Design review of a minibinder against a DUF5659 domain-containing protein

The starting design was a 94-residue minibinder that lay strand to strand against its target, a DUF5659 domain-containing protein from the Patescibacteria group. All structures and binding effects described here were computed, and none has been checked by experiment.

Target sequence: MKNEIQAHEGFYGTSDLALAAVISLSSPILIVDKRNPRRAEFYFRQDADLDRLVDEYWKGQLKVEPQQYFNQLRIVKARLYGEE

Starting binder sequence: QRYRALYNGREVKARRVELFRKKNNFIIIVTLKSGRIFSFLVRRTPNGDNAYVGQSADNQQRVRQRFKSARTFVARAVDLRTGDVLELEIELPQ

Structure prediction before any mutation:
């Protein structure tokens, strides 16, 4: 069926720019809520891979390739501020 | 599930409509056949209405939205760069 609505359980929100950058290396940002300009919220599909990544992040065990991370952080900041 | 979408006043069938649910809140992602993406953050609250500026995966948009009834959500998103408008009416689970 061409116009099927695809349903997913759960989504995860964070205002931590580093965490948002890391998640966005492997998952698209669903929406950015900018109602509070001092604390924008980035939303992602929640699944087992995300849960594992977030857990590793808070435990200080997550490893990322530094050039990819740096570039992604610039993209996330540009989305937030409309510039680099 | 059913939806109706108008793109710049003309009824369209989206390439994909995705619904993400968490309790009484939803995220709706509408991907048009052109690849354009419009996104909605939905809260089911007693006051119901939201007007906000948000971002889909690739554009900034101004959104006005509300529940028309208990299950019917209506929204209008304006792409702030292009002025393109997506209007959405969709039935959401309770």
């Amino acid at each position: 069926m061409k116009n099927e609505i695809q349903a997913h359980e759960g989504f995860y929100g964070t205002s931590d720019l580093a965490l948002a950058a890391v998640i966005s290396l492997s998952s698209p940002i669903l929406i950015v809520d900018k109602r509070n300009p001092r604390r924008a919220e980035f939303y992602f599909r929640q699944d087992a891979d995300l849960d594992r990544l977030v857990d590793e992040y808070w435990k200080g065990q997550l490893k990322v390739e530094p050039q990819q991370y740096f570039n992604q952080l610039r993209i996330v900041k540009a989305r937030l501020y409309g510039e680099e | 599930q059913r939806y109706r979408a108008l793109y710049n006043g003309r009824e369209v069938k989206a390439r994909r409509v995705e619904l993400f649910r968490k309790k009484n809140n939803f995220i709706i992602i509408v991907t048009l056949k052109s690849g354009r993406i419009f996104s909605f953050l939905v809260r089911r609250t007693p006051n119901g209405d939201n007007a906000y500026v948000g971002q889909s995966a690739d554009n900034q948009q101004r959104v006005r939205q509300r529940f028309k009834s208990a299950r019917t959500f209506v929204a209008r998103a304006v792409d702030l760069r292009t002025g393109d408008v997506l209007e959405l009416e969709i039935e959401l689970p309770q």

The binder's second strand paired through backbone hydrogen bonds with target Gln6, His8 and Gly10, and its fifth strand did the same with target Val32 and Lys34. Between these pairings, binder Phe20 and Ile27 rested on a largely hydrophobic target patch formed by Phe11, Leu30, Ile31 and Tyr43. Each round changed binder residues in the incumbent, the best design up to that point.

Round 1 changed arginine 21 to tyrosine and isoleucine 27 to phenylalanine, and the modelled interaction became much weaker. Tyr21, in the second strand, touched target Ala7 but lost the backbone bond to Gly10. Phe27, in the third, stayed on the patch but no longer reached target Leu30. Either loss could have mattered.

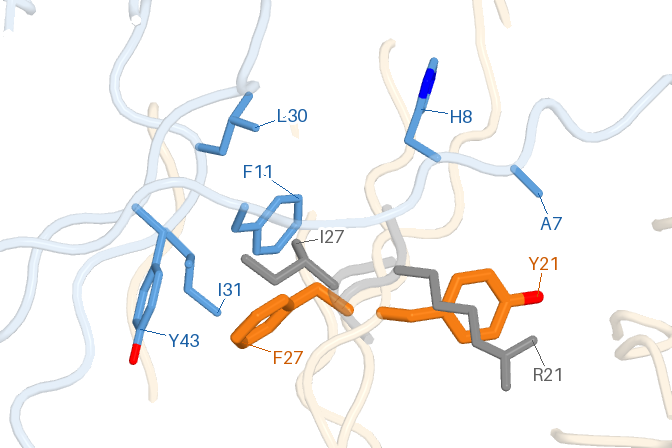
Arginine 21 to tyrosine and isoleucine 27 to phenylalanine near target Ala7, His8, Phe11 and Leu30, with old side chains gray, new ones orange and target residues blue. Dashes in these pictures mark polar contacts in a single prediction; the description keeps to bonds found in a majority of the models.

Round 2 changed leucine 19 to glutamine and isoleucine 29 to valine. The modelled interaction grew stronger, and this design became the incumbent. Gln19 kept the backbone bonds to target Gln6 and His8, and the smaller Val29 still met target Leu30, so the contacts did not explain the gain.

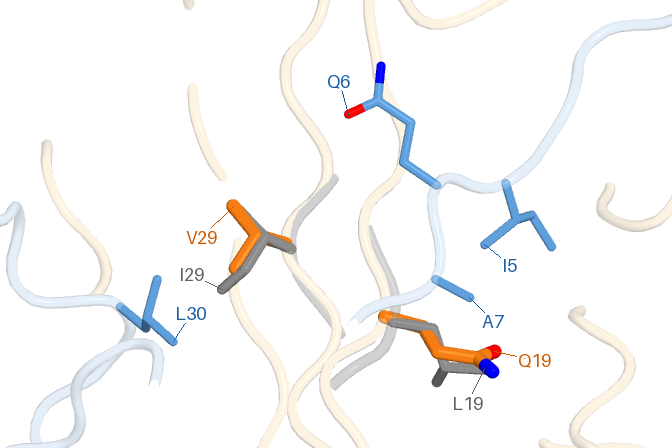
Leucine 19 to glutamine and isoleucine 29 to valine, with target Ile5, Gln6, Ala7 and Leu30.

In round 3, glutamine 55 to serine and arginine 81 to histidine left the modelled interaction about the same. Ser55, in the fifth strand, preserved hydrogen bonds to target Val32 and Arg79, while the loop residue His81 gave up arginine's hold on target Glu84. The incumbent stayed.

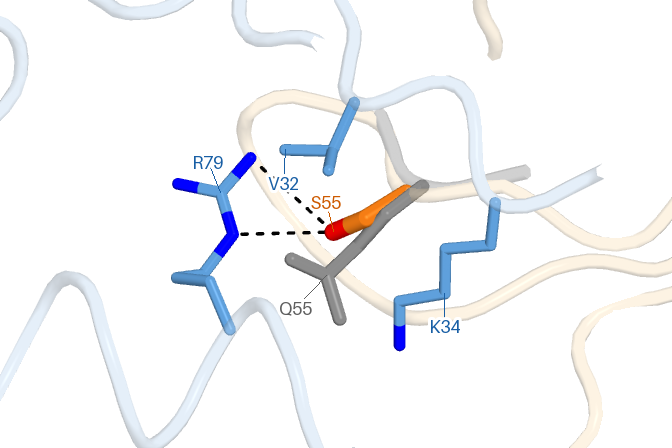
Glutamine 55 to serine, with target Val32, Lys34 and Arg79.

Round 4 tried valine 53 to histidine and arginine 81 to isoleucine, with no appreciable shift in the modelled interaction and no new incumbent. Position 53 only grazed target Arg35 before and after. The contact with target Glu84 vanished again, suggesting that it contributed little.

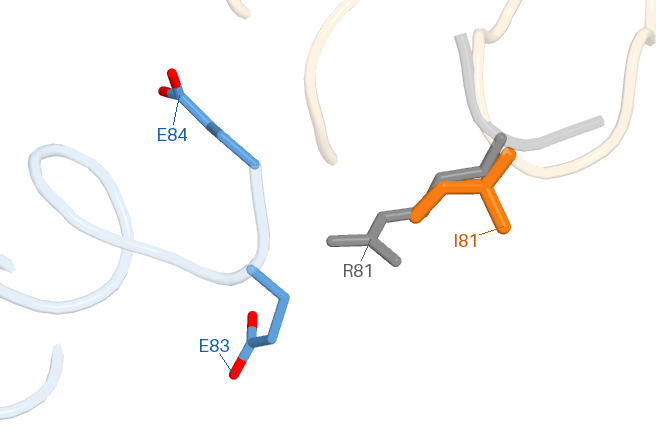
Arginine 81 to isoleucine, with target Glu83 and Glu84.

Arginine 2 to threonine and isoleucine 27 to threonine, in round 5, weakened the modelled interaction sharply. Position 2 hardly met the target in either form. Thr27 retained target Phe11 but lost Leu30, Ile31 and Tyr43, so a small polar side chain probably left the hydrophobic patch poorly covered.

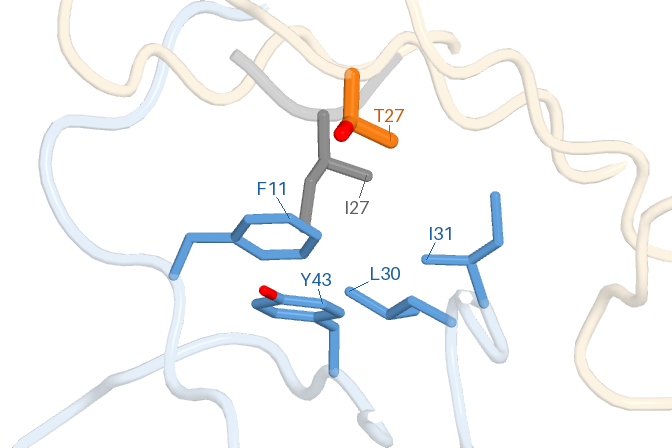
Isoleucine 27 to threonine, with target Phe11, Leu30, Ile31 and Tyr43.

Round 6 changed valine 17 to aspartate and glutamate 18 to aspartate. The modelled interaction was far weaker, and the binder could not be placed reliably. Val17 had lain against target Ile5, and Glu18 had hydrogen-bonded to target His8. Aspartate is poorly suited to strands, so adjacent aspartates may have undermined the pairing.

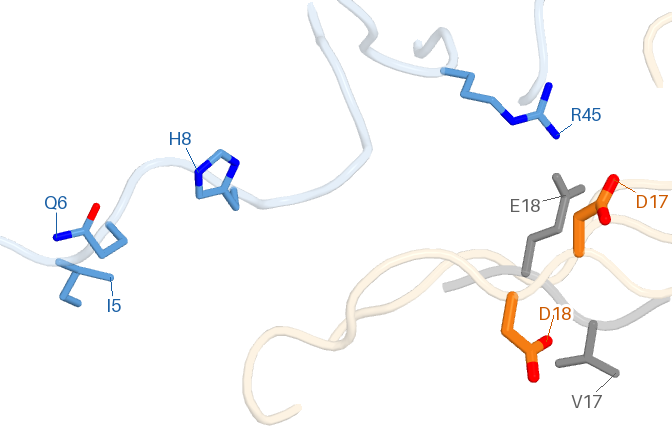
Valine 17 to aspartate and glutamate 18 to aspartate, with target Ile5, Gln6, His8 and Arg45.

Round 7 changed valine 29 to tyrosine and glutamine 55 to proline, which strengthened the modelled interaction and gave a new incumbent. Tyr29 remained against target Leu30. Proline lacks a backbone amide hydrogen, and Pro55 lost glutamine's contacts with target Val32 and Arg79. Binder Asp58 and Ala57 now made backbone bonds to target Val32 and Lys34, and binder Tyr3 paired with target Asn3. This rearrangement may have supplied the gain, though neither change was tested alone.

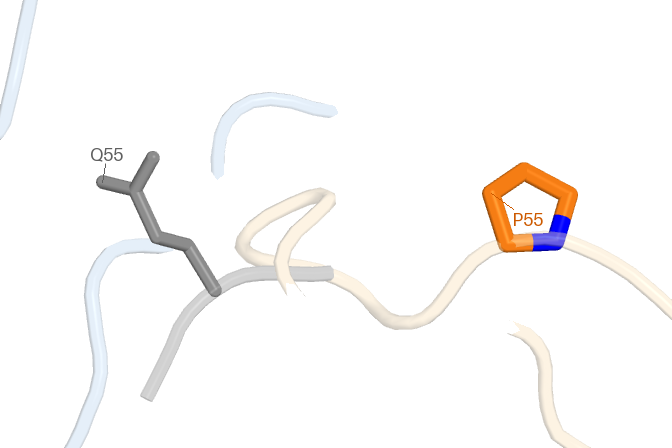
Glutamine 55 to proline, with the old binder laid onto the new pose and no target residue near enough to draw.

With glutamine 19 to phenylalanine and alanine 57 to tryptophan in round 8, the modelled interaction weakened. Phe19 kept its backbone bonds but lost touch with target Ile5. Ala57 had nestled against target Asp33 and Arg35 while bonding to Lys34, whereas Trp57 made no lasting contact, perhaps because it was too bulky.

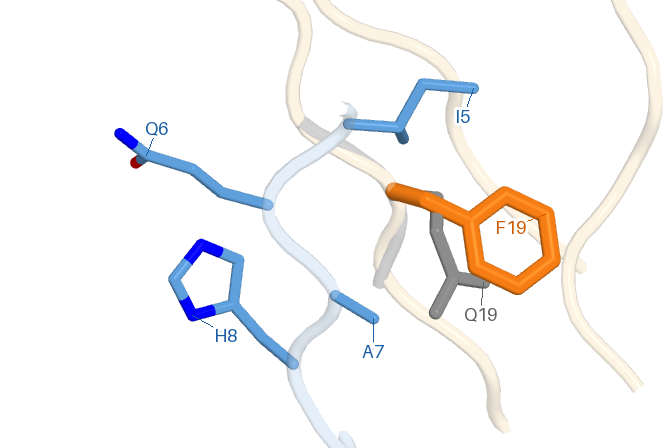
Glutamine 19 to phenylalanine, with target Ile5, Gln6, Ala7 and His8.

Round 9 brought arginine 21 to lysine and leucine 41 to phenylalanine, and the modelled interaction was weaker. Lys21 preserved the backbone bonds to target His8 and Gly10. In the fourth strand, Phe41 left target Asp33 for Phe11, Ile31 and Tyr43, while binder Ala57 lost its bond to target Lys34. The ring may have gained packing at the expense of the neighbouring loop.

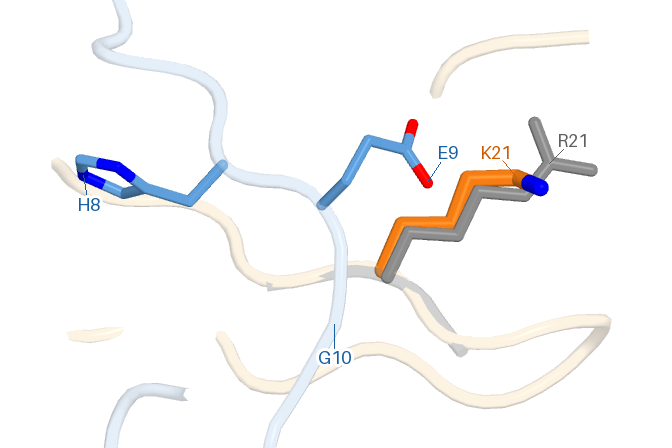
Arginine 21 to lysine, with target His8, Glu9 and Gly10.

Round 10 changed glutamine 19 to asparagine and glutamine 60 to glutamate. The modelled interaction fell steeply, and the binder adopted a different pose. Asn19 abandoned target Gln6 and His8 for the backbone of Leu25. Glu60, in a loop that had only brushed the target, formed salt bridges with target Lys34 and Arg79, which apparently could not make up for the lost pairing.

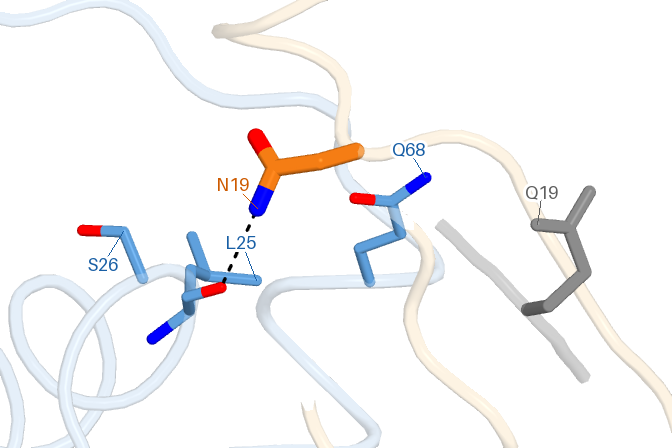
Glutamine 19 to asparagine, with the old binder laid onto the new pose near target Leu25, Ser26 and Gln68.

In round 11, glutamine 1 to proline and serine 39 to threonine produced a weaker modelled interaction. Thr39, in the fourth strand, reproduced serine's contacts with target Leu30 and Ile31. Pro1 lost target Ile5, and binder Tyr3 lost its backbone pairing with target Asn3, hinting at a loosened amino terminus.

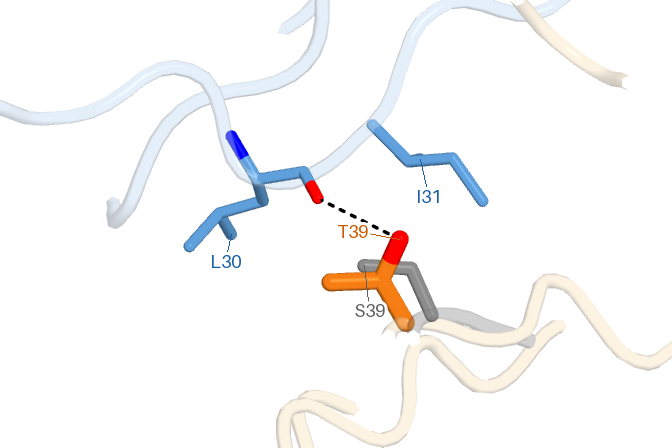
Serine 39 to threonine, with target Leu30 and Ile31.

Round 12 changed lysine 13 to arginine and tyrosine 29 to glutamate, leaving the modelled interaction much weaker. The loop residue Arg13 traded a hydrogen bond to the backbone of target Lys2 for a salt bridge with Glu4. Glu29 scarcely reached target Leu30, and a charge beside that hydrophobic residue was plausibly unfavorable. Binder Tyr3 also lost its bonds to target Asn3.

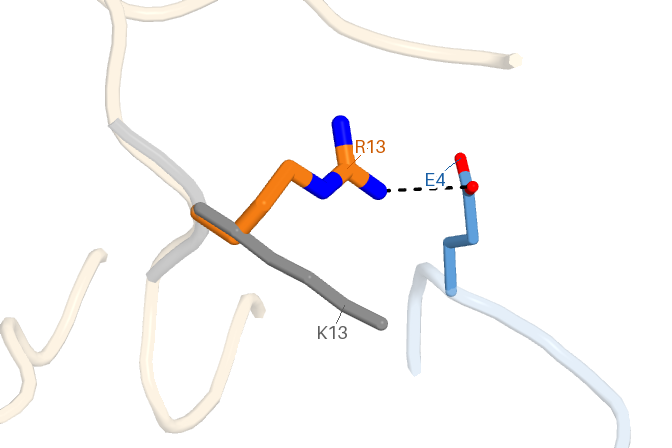
Lysine 13 to arginine, with the old binder laid onto the new pose beside target Glu4.

Valine 17 to serine and phenylalanine 20 to tyrosine followed in round 13. The modelled interaction weakened greatly, and no dependable pose emerged. Serine offered less surface to target Ile5, while tyrosine added a hydroxyl where Phe20 had fitted among target His8, Phe11, Leu30 and Arg45. Either could have upset the second strand.

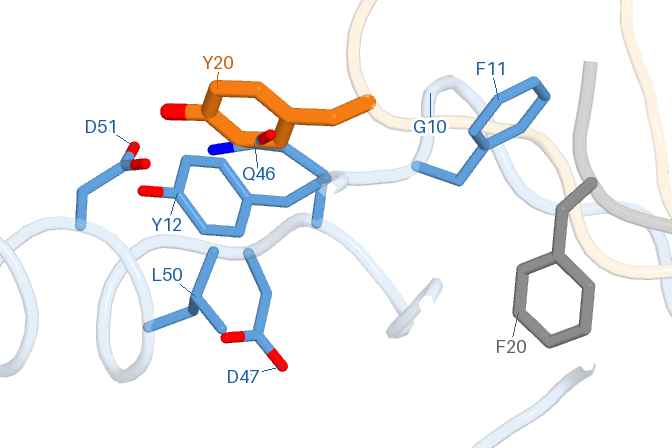
Phenylalanine 20 to tyrosine, with the variant laid onto the earlier design's pose near target Gly10, Phe11, Tyr12 and Gln46.

Round 14 changed lysine 13 to valine and asparagine 25 to arginine. The modelled interaction held roughly steady, and the incumbent was retained. Val13 dropped the hydrogen bond to target Lys2, and Arg25, in the third strand, leaned on target Phe11 as asparagine had. Both positions appeared to have some latitude.

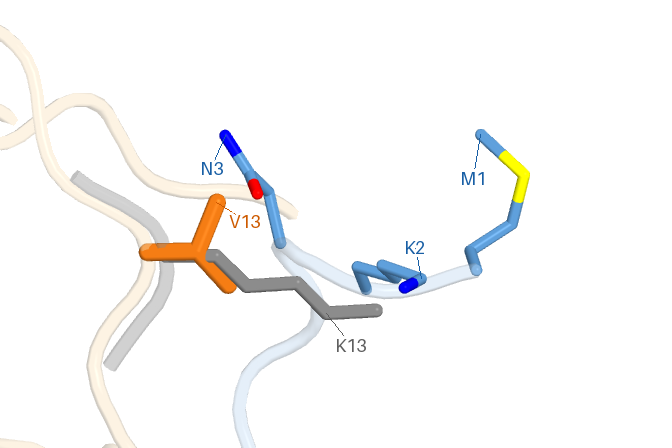
Lysine 13 to valine, with target Met1, Lys2 and Asn3.

For round 15, tyrosine 3 to histidine and glutamate 18 to lysine gave a far weaker modelled interaction, with the binder's placement uncertain. Tyr3 had covered target Asn3, Glu4 and Ile5, and Glu18 had bonded to target His8. Histidine offered a smaller ring, and lysine may have been repelled by nearby target Arg45.

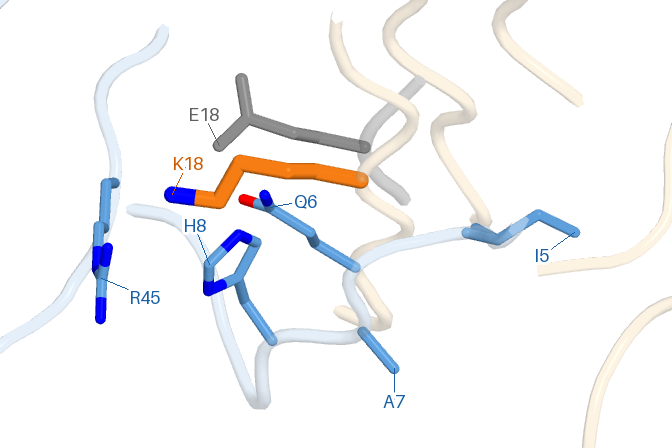
Glutamate 18 to lysine, with the variant laid onto the earlier design's pose near target Gln6, His8 and Arg45.

Round 16 changed isoleucine 27 to leucine and tyrosine 29 to leucine, and the modelled interaction lost much of its strength. Both leucines touched the same target residues as their predecessors, although binder Glu18 and Gln19 lost some packing. The contacts explained little, but leucine's different branching may have fitted the patch less well.

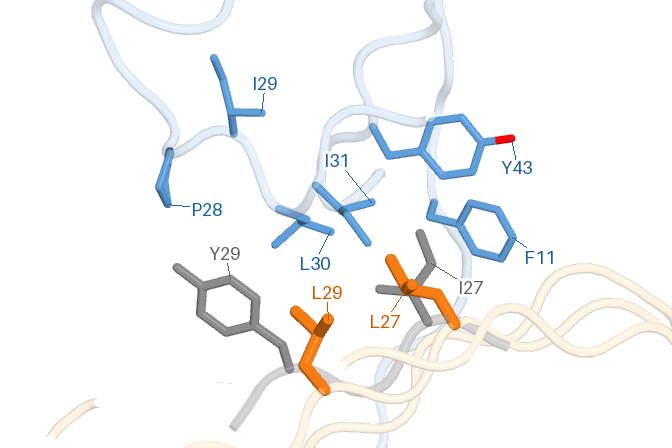
Isoleucine 27 to leucine and tyrosine 29 to leucine, with target Phe11, Leu30, Ile31 and Tyr43.

Round 17 changed arginine 16 to asparagine and phenylalanine 20 to leucine. A much weaker modelled interaction resulted. Position 16 merely skimmed target Gln6 either way. Leu20 kept the same neighbours, including target His8 and Phe11, but may have filled the space between them less well than a flat aromatic ring.

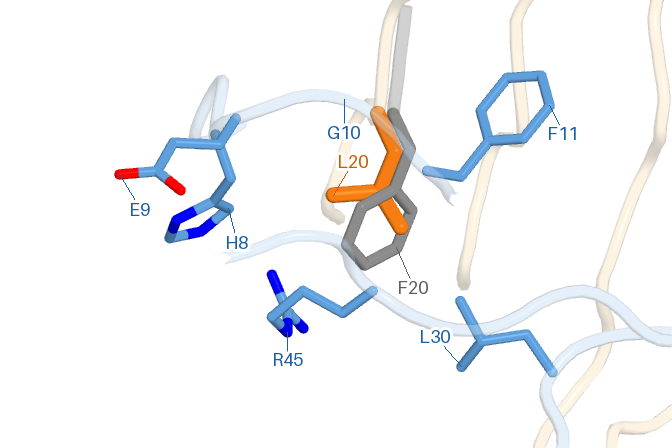
Phenylalanine 20 to leucine, with target His8, Phe11, Leu30 and Arg45.

In round 18, glutamine 1 to histidine and valine 17 to tryptophan made the modelled interaction far weaker. Trp17 still met target Ile5 and Gln6, but His1 barely reached Ile5, and binder Tyr3 lost its packing there and its bonds to target Asn3. The large ring may have crowded out the amino terminus.

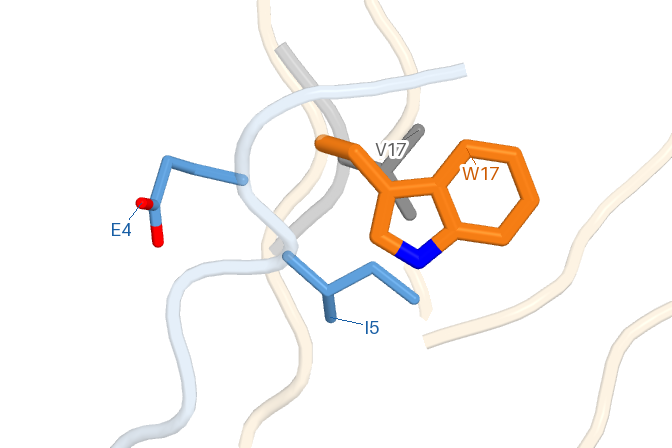
Valine 17 to tryptophan, with target Glu4 and Ile5.

The best design overall came from round 7. Relative to the start it carried leucine 19 to glutamine, isoleucine 29 to tyrosine by way of valine, and glutamine 55 to proline. Its modelled interaction was much stronger than the starting design's, and its interface was predicted with confidence.

Final binder sequence: QRYRALYNGREVKARRVEQFRKKNNFIIYVTLKSGRIFSFLVRRTPNGDNAYVGPSADNQQRVRQRFKSARTFVARAVDLRTGDVLELEIELPQ

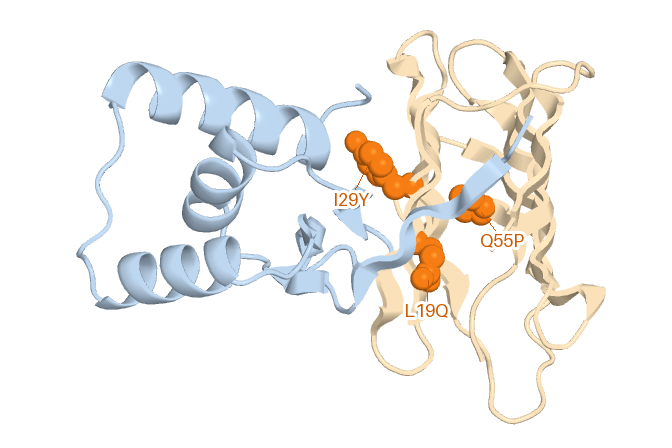
The whole final complex, with the target pale blue, the binder pale orange and the side chains that differ from the start as orange spheres.

The predictions favored a binder that paired along target Asn3 to Gly10 and again at Val32 and Lys34, with close hydrophobic packing in between. On the binder, that meant compact Val17 flanked by Gln1 and Tyr3 at target Ile5, acidic Glu18 at target His8, and aromatic Phe20 and branched Ile27 on the patch around target Phe11 and Leu30. Gln19 and Tyr29 accompanied the gains, as did Pro55, with small Ala57 and Asp58 taking over the second pairing.

The predictions disfavored every replacement tried at binder positions 17, 18, 20 and 27, even conservative ones, along with glutamate or leucine at 29, bulky rings at 41 or 57, and changes that loosened the amino terminus. New salt bridges did not compensate for lost backbone pairing, while positions 13, 25, 53 and 81 looked more forgiving. Because changes always came in pairs, these preferences for individual positions remained inferences.